# Mutating an antibody Fv against a BlaI/MecI/CopY family regulator

The target, a BlaI/MecI/CopY family transcriptional regulator from the PVC group: MDRCEPDKLSRRERQIMDLLFENKELSALDVQERMEDAPGYSAVRTMLRLLEEKGHVTHRTSGRKYLYTPVQSRRSASRGAMRRLLNTFFDNSAEQAIASLLDISSGKLNPEEYGRLSALIEKAKRR

The starting Fv: VH: EVQLLESGGGLVQPGGSLRLSCAASGITLSSNGWMYWVRQAPGKGLEWIGSIELGDDPETYYADSAKGRFTISRDNSKNTLYLQMNSLRAEDTAVYYCARTTKRTRYHMALWGQGTLVTVSS VL: DIQMTQSPSSLSASVGDRVTITCQASESVESILFAWYQQKPGKAPKLLIYRASRLQSGVPSRFSGSGSGTDFTLTISSLQPEDFATYYCQQNFFGDEVYATFGGGTKVEIK

Computed backbone of the complex, before any changes:
Amino acid sequence: MDRCEPDKLSRRERQIMDLLFENKELSALDVQERMEDAPGYSAVRTMLRLLEEKGHVTHRTSGRKYLYTPVQSRRSASRGAMRRLLNTFFDNSAEQAIASLLDISSGKLNPEEYGRLSALIEKAKRR
Amino acid sequence: EVQLLESGGGLVQPGGSLRLSCAASGITLSSNGWMYWVRQAPGKGLEWIGSIELGDDPETYYADSAKGRFTISRDNSKNTLYLQMNSLRAEDTAVYYCARTTKRTRYHMALWGQGTLVTVSS
Amino acid sequence: DIQMTQSPSSLSASVGDRVTITCQASESVESILFAWYQQKPGKAPKLLIYRASRLQSGVPSRFSGSGSGTDFTLTISSLQPEDFATYYCQQNFFGDEVYATFGGGTKVEIK
Repeated sequence: MDRCEPDKLSRRERQIMDLLFENKELSALDVQERMEDAPGYSAVRTMLRLLEEKGHVTHRTSGRKYLYTPVQSRRSASRGAMRRLLNTFFDNSAEQAIASLLDISSGKLNPEEYGRLSALIEKAKRR
Repeated sequence: EVQLLESGGGLVQPGGSLRLSCAASGITLSSNGWMYWVRQAPGKGLEWIGSIELGDDPETYYADSAKGRFTISRDNSKNTLYLQMNSLRAEDTAVYYCARTTKRTRYHMALWGQGTLVTVSS
Repeated sequence: DIQMTQSPSSLSASVGDRVTITCQASESVESILFAWYQQKPGKAPKLLIYRASRLQSGVPSRFSGSGSGTDFTLTISSLQPEDFATYYCQQNFFGDEVYATFGGGTKVEIK
């Protein structure tokens, strides 16, 4: 029981989970306001309740509204997301994914950041 | 060009029923958004009666004064919103407005009908 | 439910005056769910300000809204003859329940 079995999440459900991982906790209105091309308020409430029934989110009551949080830790979820990203877009190639990240970051990293990235690569080689 | 037109008001006895209509033109009721019923008793302020969030699976909400007596519904084929009022009381005497959001105003009553008068009297 | 108290309930002013109307909520209100409306006798209300401070299309720039939390203000910088009307504040609440509440109104009359 220590591991939430991932159900296949819809695109909208994944958007909601990403928002919850980015933020400490959100109300249904907070989620709606942050979603790209957001569905209606009632639809967002329904999706949050379904995600809770599936074991992906929990809530607490604050005053007269619910504040939702993910059940899965951010670290565990980020590993899964990275694995899916590699599989979907980069042929499970860390090199291709890293190249893409560096291209997106072109001109935005300072020498200290490059140094830290190089150190991470060197550390990974020794493992 | 966008219009809301209420109809169905009139004189009704206490305990009676009445169905108000809000016909929309220039905008569809099948699209997302909110619609509202708001009433105003003679010489009084505005009172929210209920809301509906439009879309494929609409959800309705009611003021305490309306719960159990009034029902909001939508007919997409006629592009019309309804307010079914049952068990009417003298204090339900008011002008009834329907109102709607736009994409820009999302939550607020940007579009209003001209209102229809409901009189509940013996 | 959240109660909305407008002050004053009525006022008299001259053309050209600066007019300020306040609305106080009994609990904190989401600014994005707060609005101001104008109503002239025999007419439907008209939206003036939405999201507490955004001017509705077609509304003159002499109207402005400000505030957050429990305290909101509608200001008319230079009153015009067509501005004599009743003004209402309104909030939506989205939580365990969904509802809306109007203030009691402020009647602006000619002095």

The site spans helical residues L29, D30, Q32, E33, Y41, S42, A43, R45 and T46, loop residues G40 and R64, and strand residues K65, Y66 and Y68. Antibody residues are marked HC (heavy chain) or LC (light chain) and numbered sequentially along each chain; unmarked residues are the target's.

All structures and binding outcomes here are computed rather than measured. Each variant is compared with the parent sequence, the best design so far.

## HC E53->L/LC D96->K

HC E53, in CDR-H2, hydrogen-bonds to S42 and the backbone of Y41 and S42. LC D96, in CDR-L3, lies against R64 and Y66. The variant shows sharply reduced predicted binding. No reliable pose emerges, but leucine cannot make those hydrogen bonds, and lysine may repel R64.

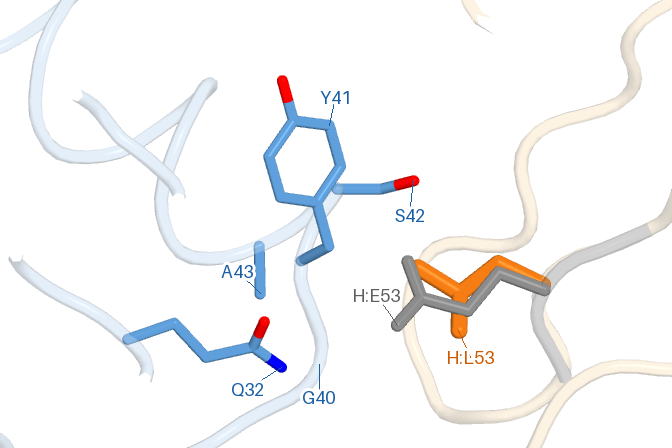
HC E53->L overlaid on the parent's pose near G40, Y41 and S42, with old side chains gray, new ones orange and target residues blue. Throughout, dashed lines are the polar contacts of just the one model drawn; some don't hold up in repeat predictions, and the text doesn't count them.

## HC Y107->F/LC L33->R/LC F94->M/LC V98->I

HC Y107 (CDR-H3), LC L33 (CDR-L1) and LC F94 (CDR-L3) surround L29, with the tyrosine hydrogen-bonding to Q32 and E33. LC V98 grazes Y41 and R45. Binding-wise, the variant is predicted to be severely impaired. Its placement is uncertain; losing the hydroxyl and putting charge beside L29 are plausible costs.

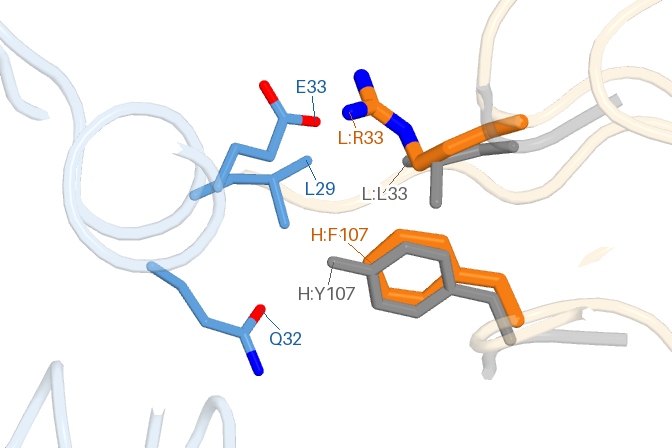
HC Y107->F/LC L33->R near L29, Q32 and E33.

## HC R106->K/LC D96->E

HC R106 forms a salt bridge with E33, while LC D96 contacts Y66 and pairs backbones with R64. Here's the takeaway: predicted binding improves. HC K106 keeps its bridge, and LC E96 adds a salt bridge and backbone hydrogen bond with R45, probably through glutamate's longer reach. Both mutations carry forward.

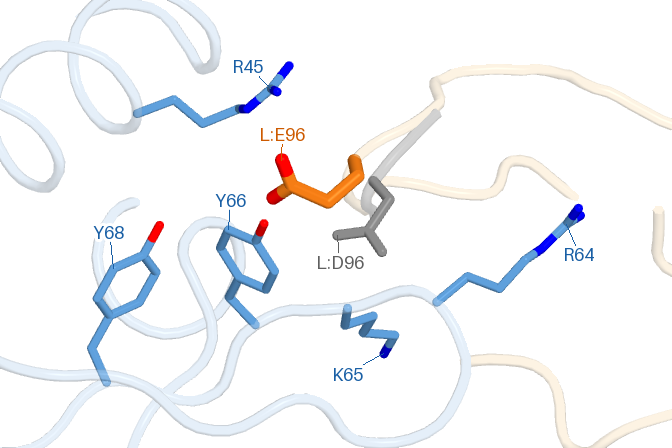
LC D96->E near R45, R64 and Y66.

## LC E30->Q/LC F93->Y/LC E96->Y/LC V98->W

LC E30 bridges to K65 but sits near the like-charged D30. LC F93 rests on R64 and K65, LC E96 pairs with R45, and LC V98 touches Y41. The predicted effect on binding is strongly negative. The pose is unresolved, though removing acids and adding bulk may disrupt this basic patch.

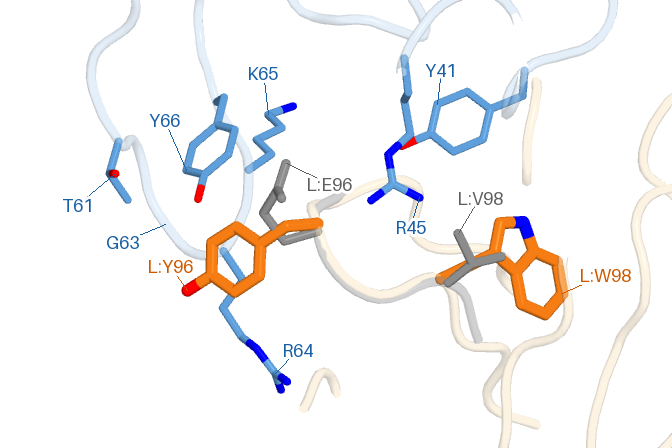
LC E96->Y/LC V98->W near Y41, R45 and R64.

## LC E30->K/LC N92->L

LC E30 sits between D30 and K65; LC N92 has no lasting target contact. Following these mutations, the modelled complex is less stable. LC K30 trades the K65 bridge for one with D30, and LC L92 stays off the target. Lost contacts from HC Y61 to S42 and LC V98 to Y41 may outweigh the gains.

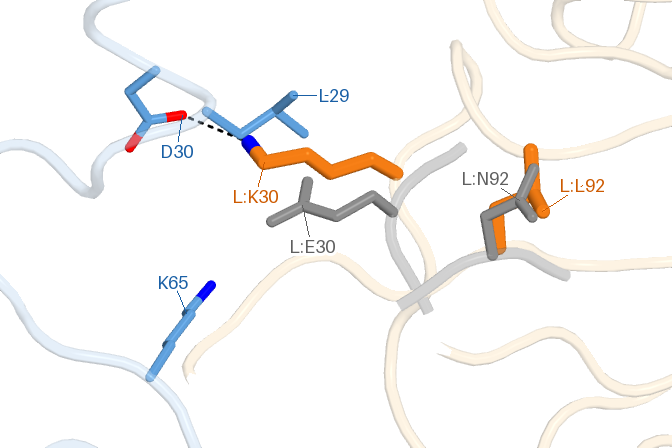
LC E30->K/LC N92->L, with L29, D30 and K65.

## LC E30->K/LC F93->V

The same charge reversal accompanies a smaller residue at LC 93, where phenylalanine covers R64 and K65. Predicted affinity after these mutations: reduced. LC K30 reaches D30 and L29 but nears the positive K65, and LC V93 touches only R64. The bridges from LC E96 to R45 and LC E97 to R64 disappear, possibly explaining the decline.

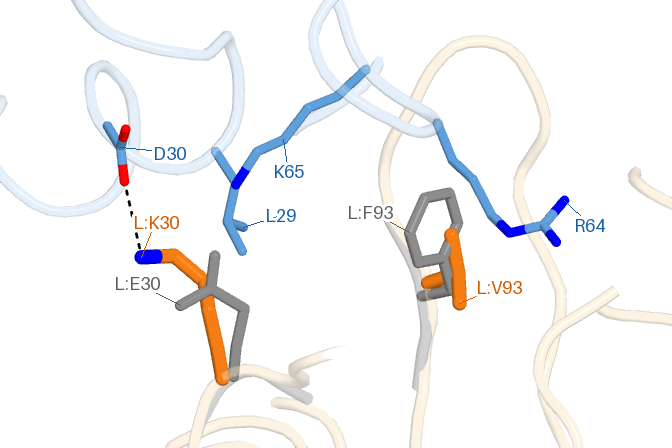
LC E30->K/LC F93->V near D30, R64 and K65.

## LC F94->Y/LC G95->T

LC F94 spans L29 and Y41, and LC G95 makes a backbone hydrogen bond to Y41. The variant shows reduced predicted binding. LC Y94 keeps Y41 but loses L29. LC T95 gains contacts with R64 and K65, while LC E96 and LC E97 lose bonds to R64, suggesting that the added side chain displaces the loop.

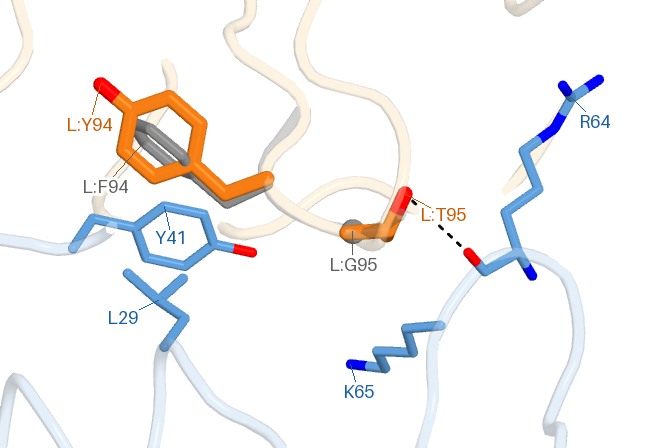
LC F94->Y/LC G95->T near L29, Y41, R64 and K65.

## HC E53->W/LC F34->L/LC F93->Y/LC F94->Y

HC E53 holds the G40 to S42 stretch, LC F93 and LC F94 cover R64, K65, L29 and Y41, and LC F34 has no persistent contact. Binding-wise, the prediction is heavily impaired. No dependable pose is found. Like leucine, tryptophan cannot reproduce the glutamate's hydrogen bonding, which may contribute.

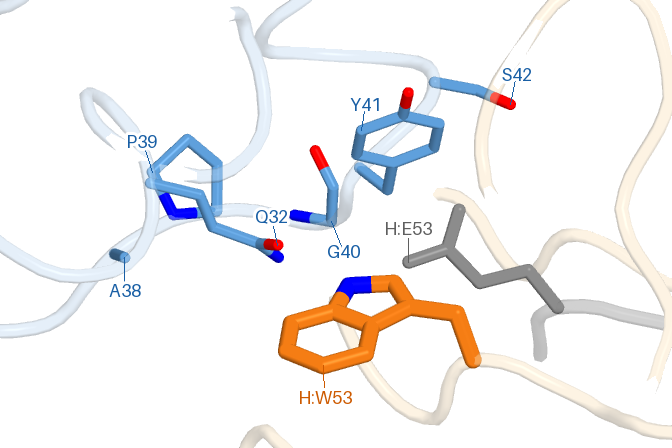
HC E53->W near G40, Y41 and S42.

## LC E30->W/LC F94->E

LC E30 pairs with K65, and LC F94 lies across L29 and Y41. The takeaway: predicted binding deteriorates greatly. The geometry is uncertain, but tryptophan forfeits a salt bridge, and a carboxylate likely suits the hydrophobic patch poorly.

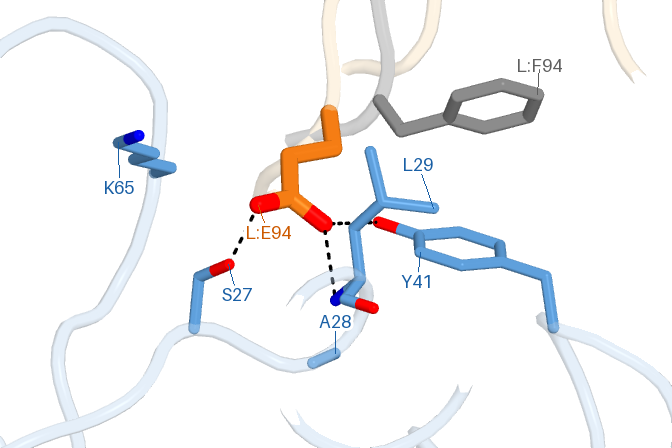
LC F94->E near L29 and Y41.

## HC K106->R/LC E97->D

HC K106 bridges to E33, and LC E97 to R64. The predicted effect on binding is about neutral. Arginine keeps the E33 bridge, while the shorter aspartate only brushes R64. Either base apparently serves at HC 106, and the LC 97 bridge looks dispensable. The parent sequence stays.

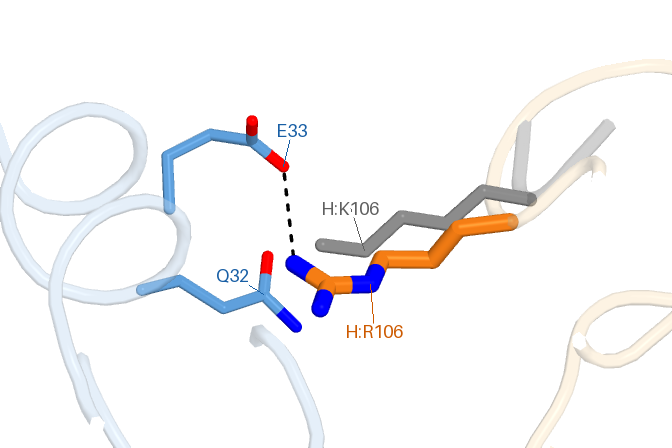
HC K106->R near Q32 and E33.

## HC T28->S/HC Y107->R/LC E30->K/LC N92->L

HC Y107 contacts L29 and hydrogen-bonds to E33, and LC E30 pairs with K65. Neither HC T28 nor LC N92 steadily touches the target. Following these mutations, the modelled complex is more stable.

HC R107 retains L29, hydrogen-bonds to Q32 and forms a salt bridge with E33. LC K30 meets L29 and D30. Since the LC pair alone fared worse, the HC pair appears decisive, most plausibly through arginine, as HC S28 makes no regular contact. All four mutations carry forward.

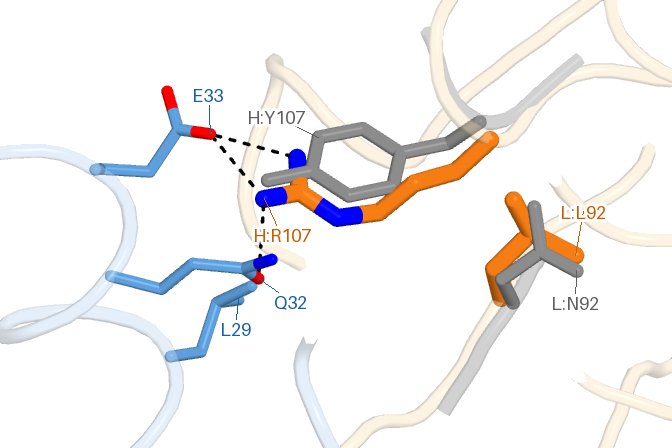
HC Y107->R/LC N92->L, with L29, Q32 and E33.

## LC K30->S/LC L33->E/LC F94->L/LC E96->D

LC K30, LC L33 and LC F94 all touch L29, while LC K30 bridges to D30 and LC E96 to R45. Predicted affinity after these mutations: greatly reduced. Without a trustworthy pose, likely causes include an acid beside L29 and side chains unable to keep either bridge.

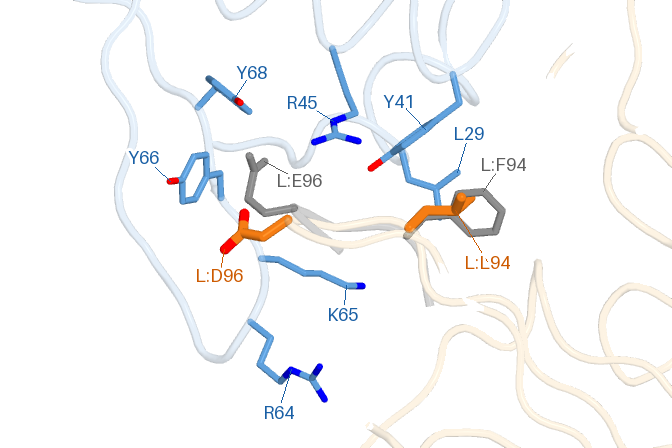
LC F94->L/LC E96->D near L29, Y41 and R45.

## LC L33->I/LC E96->G/LC E97->P/LC Y99->P

LC L33 contacts L29, LC E96 engages R45, R64 and Y66, and LC E97 and LC Y99 skim R64. The variant shows far weaker predicted binding and no settled pose. Glycine removes the R45 bridge, and the prolines may distort CDR-L3.

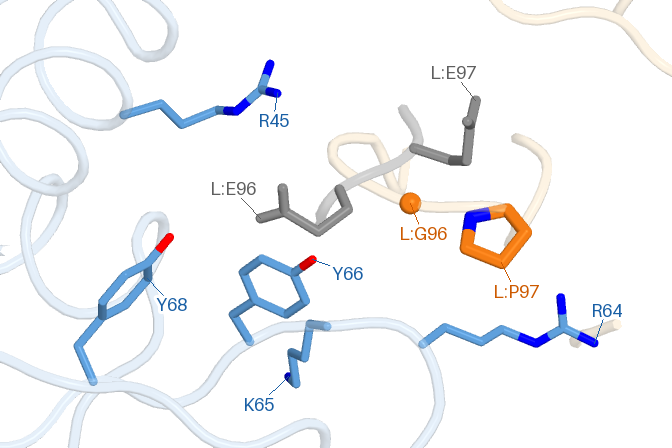
LC E96->G/LC E97->P near R45, R64 and Y66.

## HC R107->Y/LC G95->I

HC R107 engages L29, Q32 and E33; LC G95 bonds to Y41 through its backbone. Binding-wise, the variant is predicted to be badly impaired. Its orientation is unclear, but tyrosine gives up the salt bridge, and isoleucine may crowd the loop.

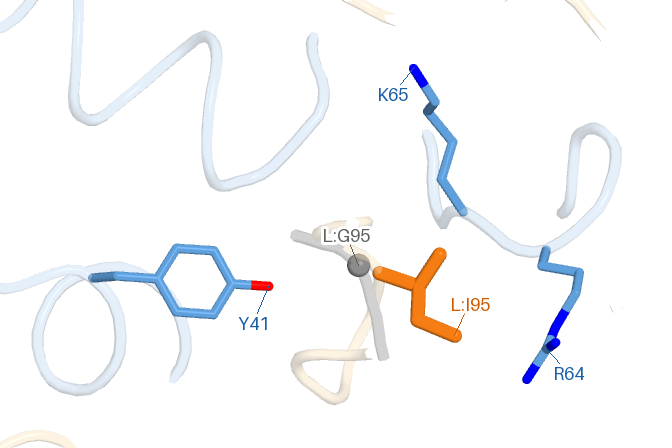
LC G95->I near Y41, R64 and K65.

## LC R51->K/LC Y99->L

LC R51, in CDR-L2, now only grazes E33, and LC Y99 lightly touches R64. The takeaway here: predicted binding improves. LC K51 has no stable target contact and LC L99 remains marginal, so the contacts do not explain the gain. Both mutations carry forward.

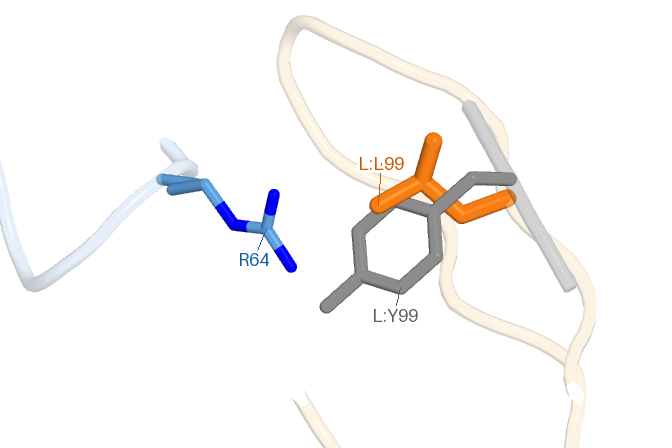
LC Y99->L near R64.

## HC D57->F/HC R107->Y/LC F94->M/LC V98->D

HC D57 skims S42, A43 and T46, HC R107 bridges to E33, and LC F94 and LC V98 lie against Y41. The predicted effect on binding is strongly negative. HC F57 gains A43 and LC D98 bridges to R64, but HC Y107 forms no salt bridge and LC M94 disengages. LC G95 also releases Y41, so the new contacts seemingly cannot replace the central ones.

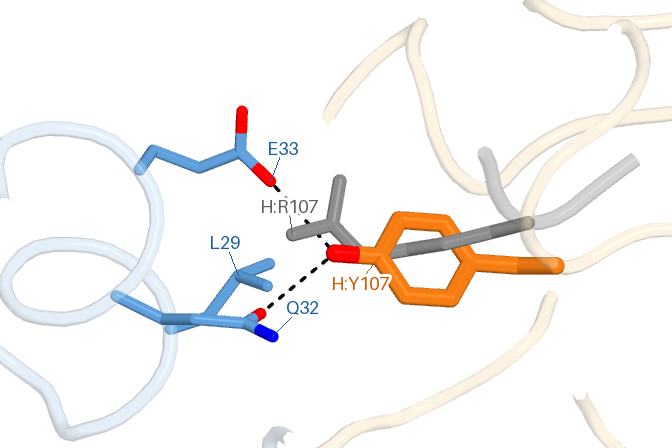
HC R107->Y near L29, Q32 and E33.

## LC L33->M/LC F94->L

Both original residues touch L29, and LC F94 also contacts Y41, including by a backbone hydrogen bond. Following these mutations, the modelled complex is much less stable. LC M33 retains L29, but LC L94 loses both L29 and that bond, and LC V98 leaves Y41. Leucine seems too small to span the patch.

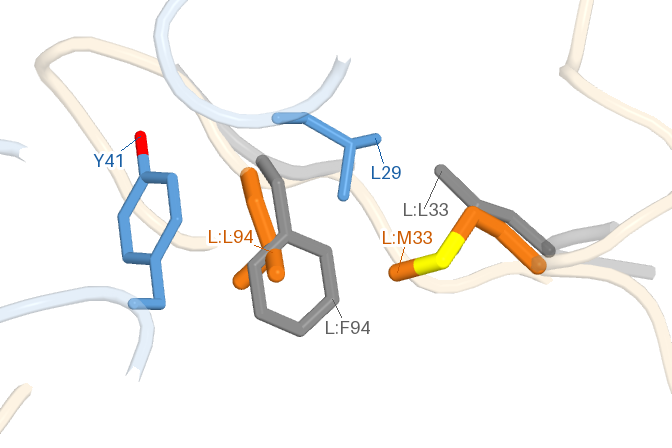
LC L33->M/LC F94->L near L29 and Y41.

## The resulting design

The best design carries HC T28->S/HC R106->K/HC Y107->R and LC E30->K/LC R51->K/LC N92->L/LC D96->E/LC Y99->L. Its predicted binding is far better than the starting Fv's, with moderate confidence in the interface.

Its sequence: VH: EVQLLESGGGLVQPGGSLRLSCAASGISLSSNGWMYWVRQAPGKGLEWIGSIELGDDPETYYADSAKGRFTISRDNSKNTLYLQMNSLRAEDTAVYYCARTTKRTKRHMALWGQGTLVTVSS VL: DIQMTQSPSSLSASVGDRVTITCQASESVKSILFAWYQQKPGKAPKLLIYKASRLQSGVPSRFSGSGSGTDFTLTISSLQPEDFATYYCQQLFFGEEVLATFGGGTKVEIK

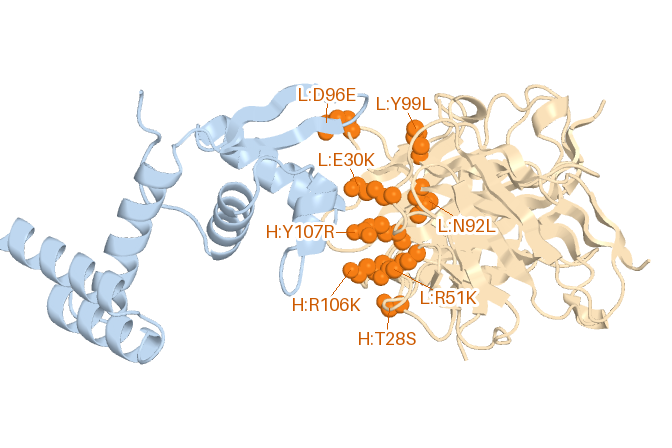
The final complex, with the target pale blue, the Fv pale orange and mutated side chains as orange spheres.

## What this target wants

The predictions favor hydrophobic cover over L29 and Y41: phenylalanine at LC 94, supported by LC L33, LC V98 and HC W34, with glycine at LC 95. Every variant replacing LC F94 fares worse, though none changes it alone.

Around this patch, they favor complementary charge. E33 pairs with lysine or arginine at HC 106 and arginine at HC 107. D30 pairs with lysine at LC 30, although that mutation appears in an improved variant only alongside HC R107. Glutamate at LC 96 reaches R45, and glutamate at HC 53 hydrogen-bonds to Y41 and S42.

The predictions discourage replacing those glutamates with hydrophobic residues, putting charge at LC 33 or LC 94, adding bulk at LC 95, and trading the central contacts for new ones at the rim.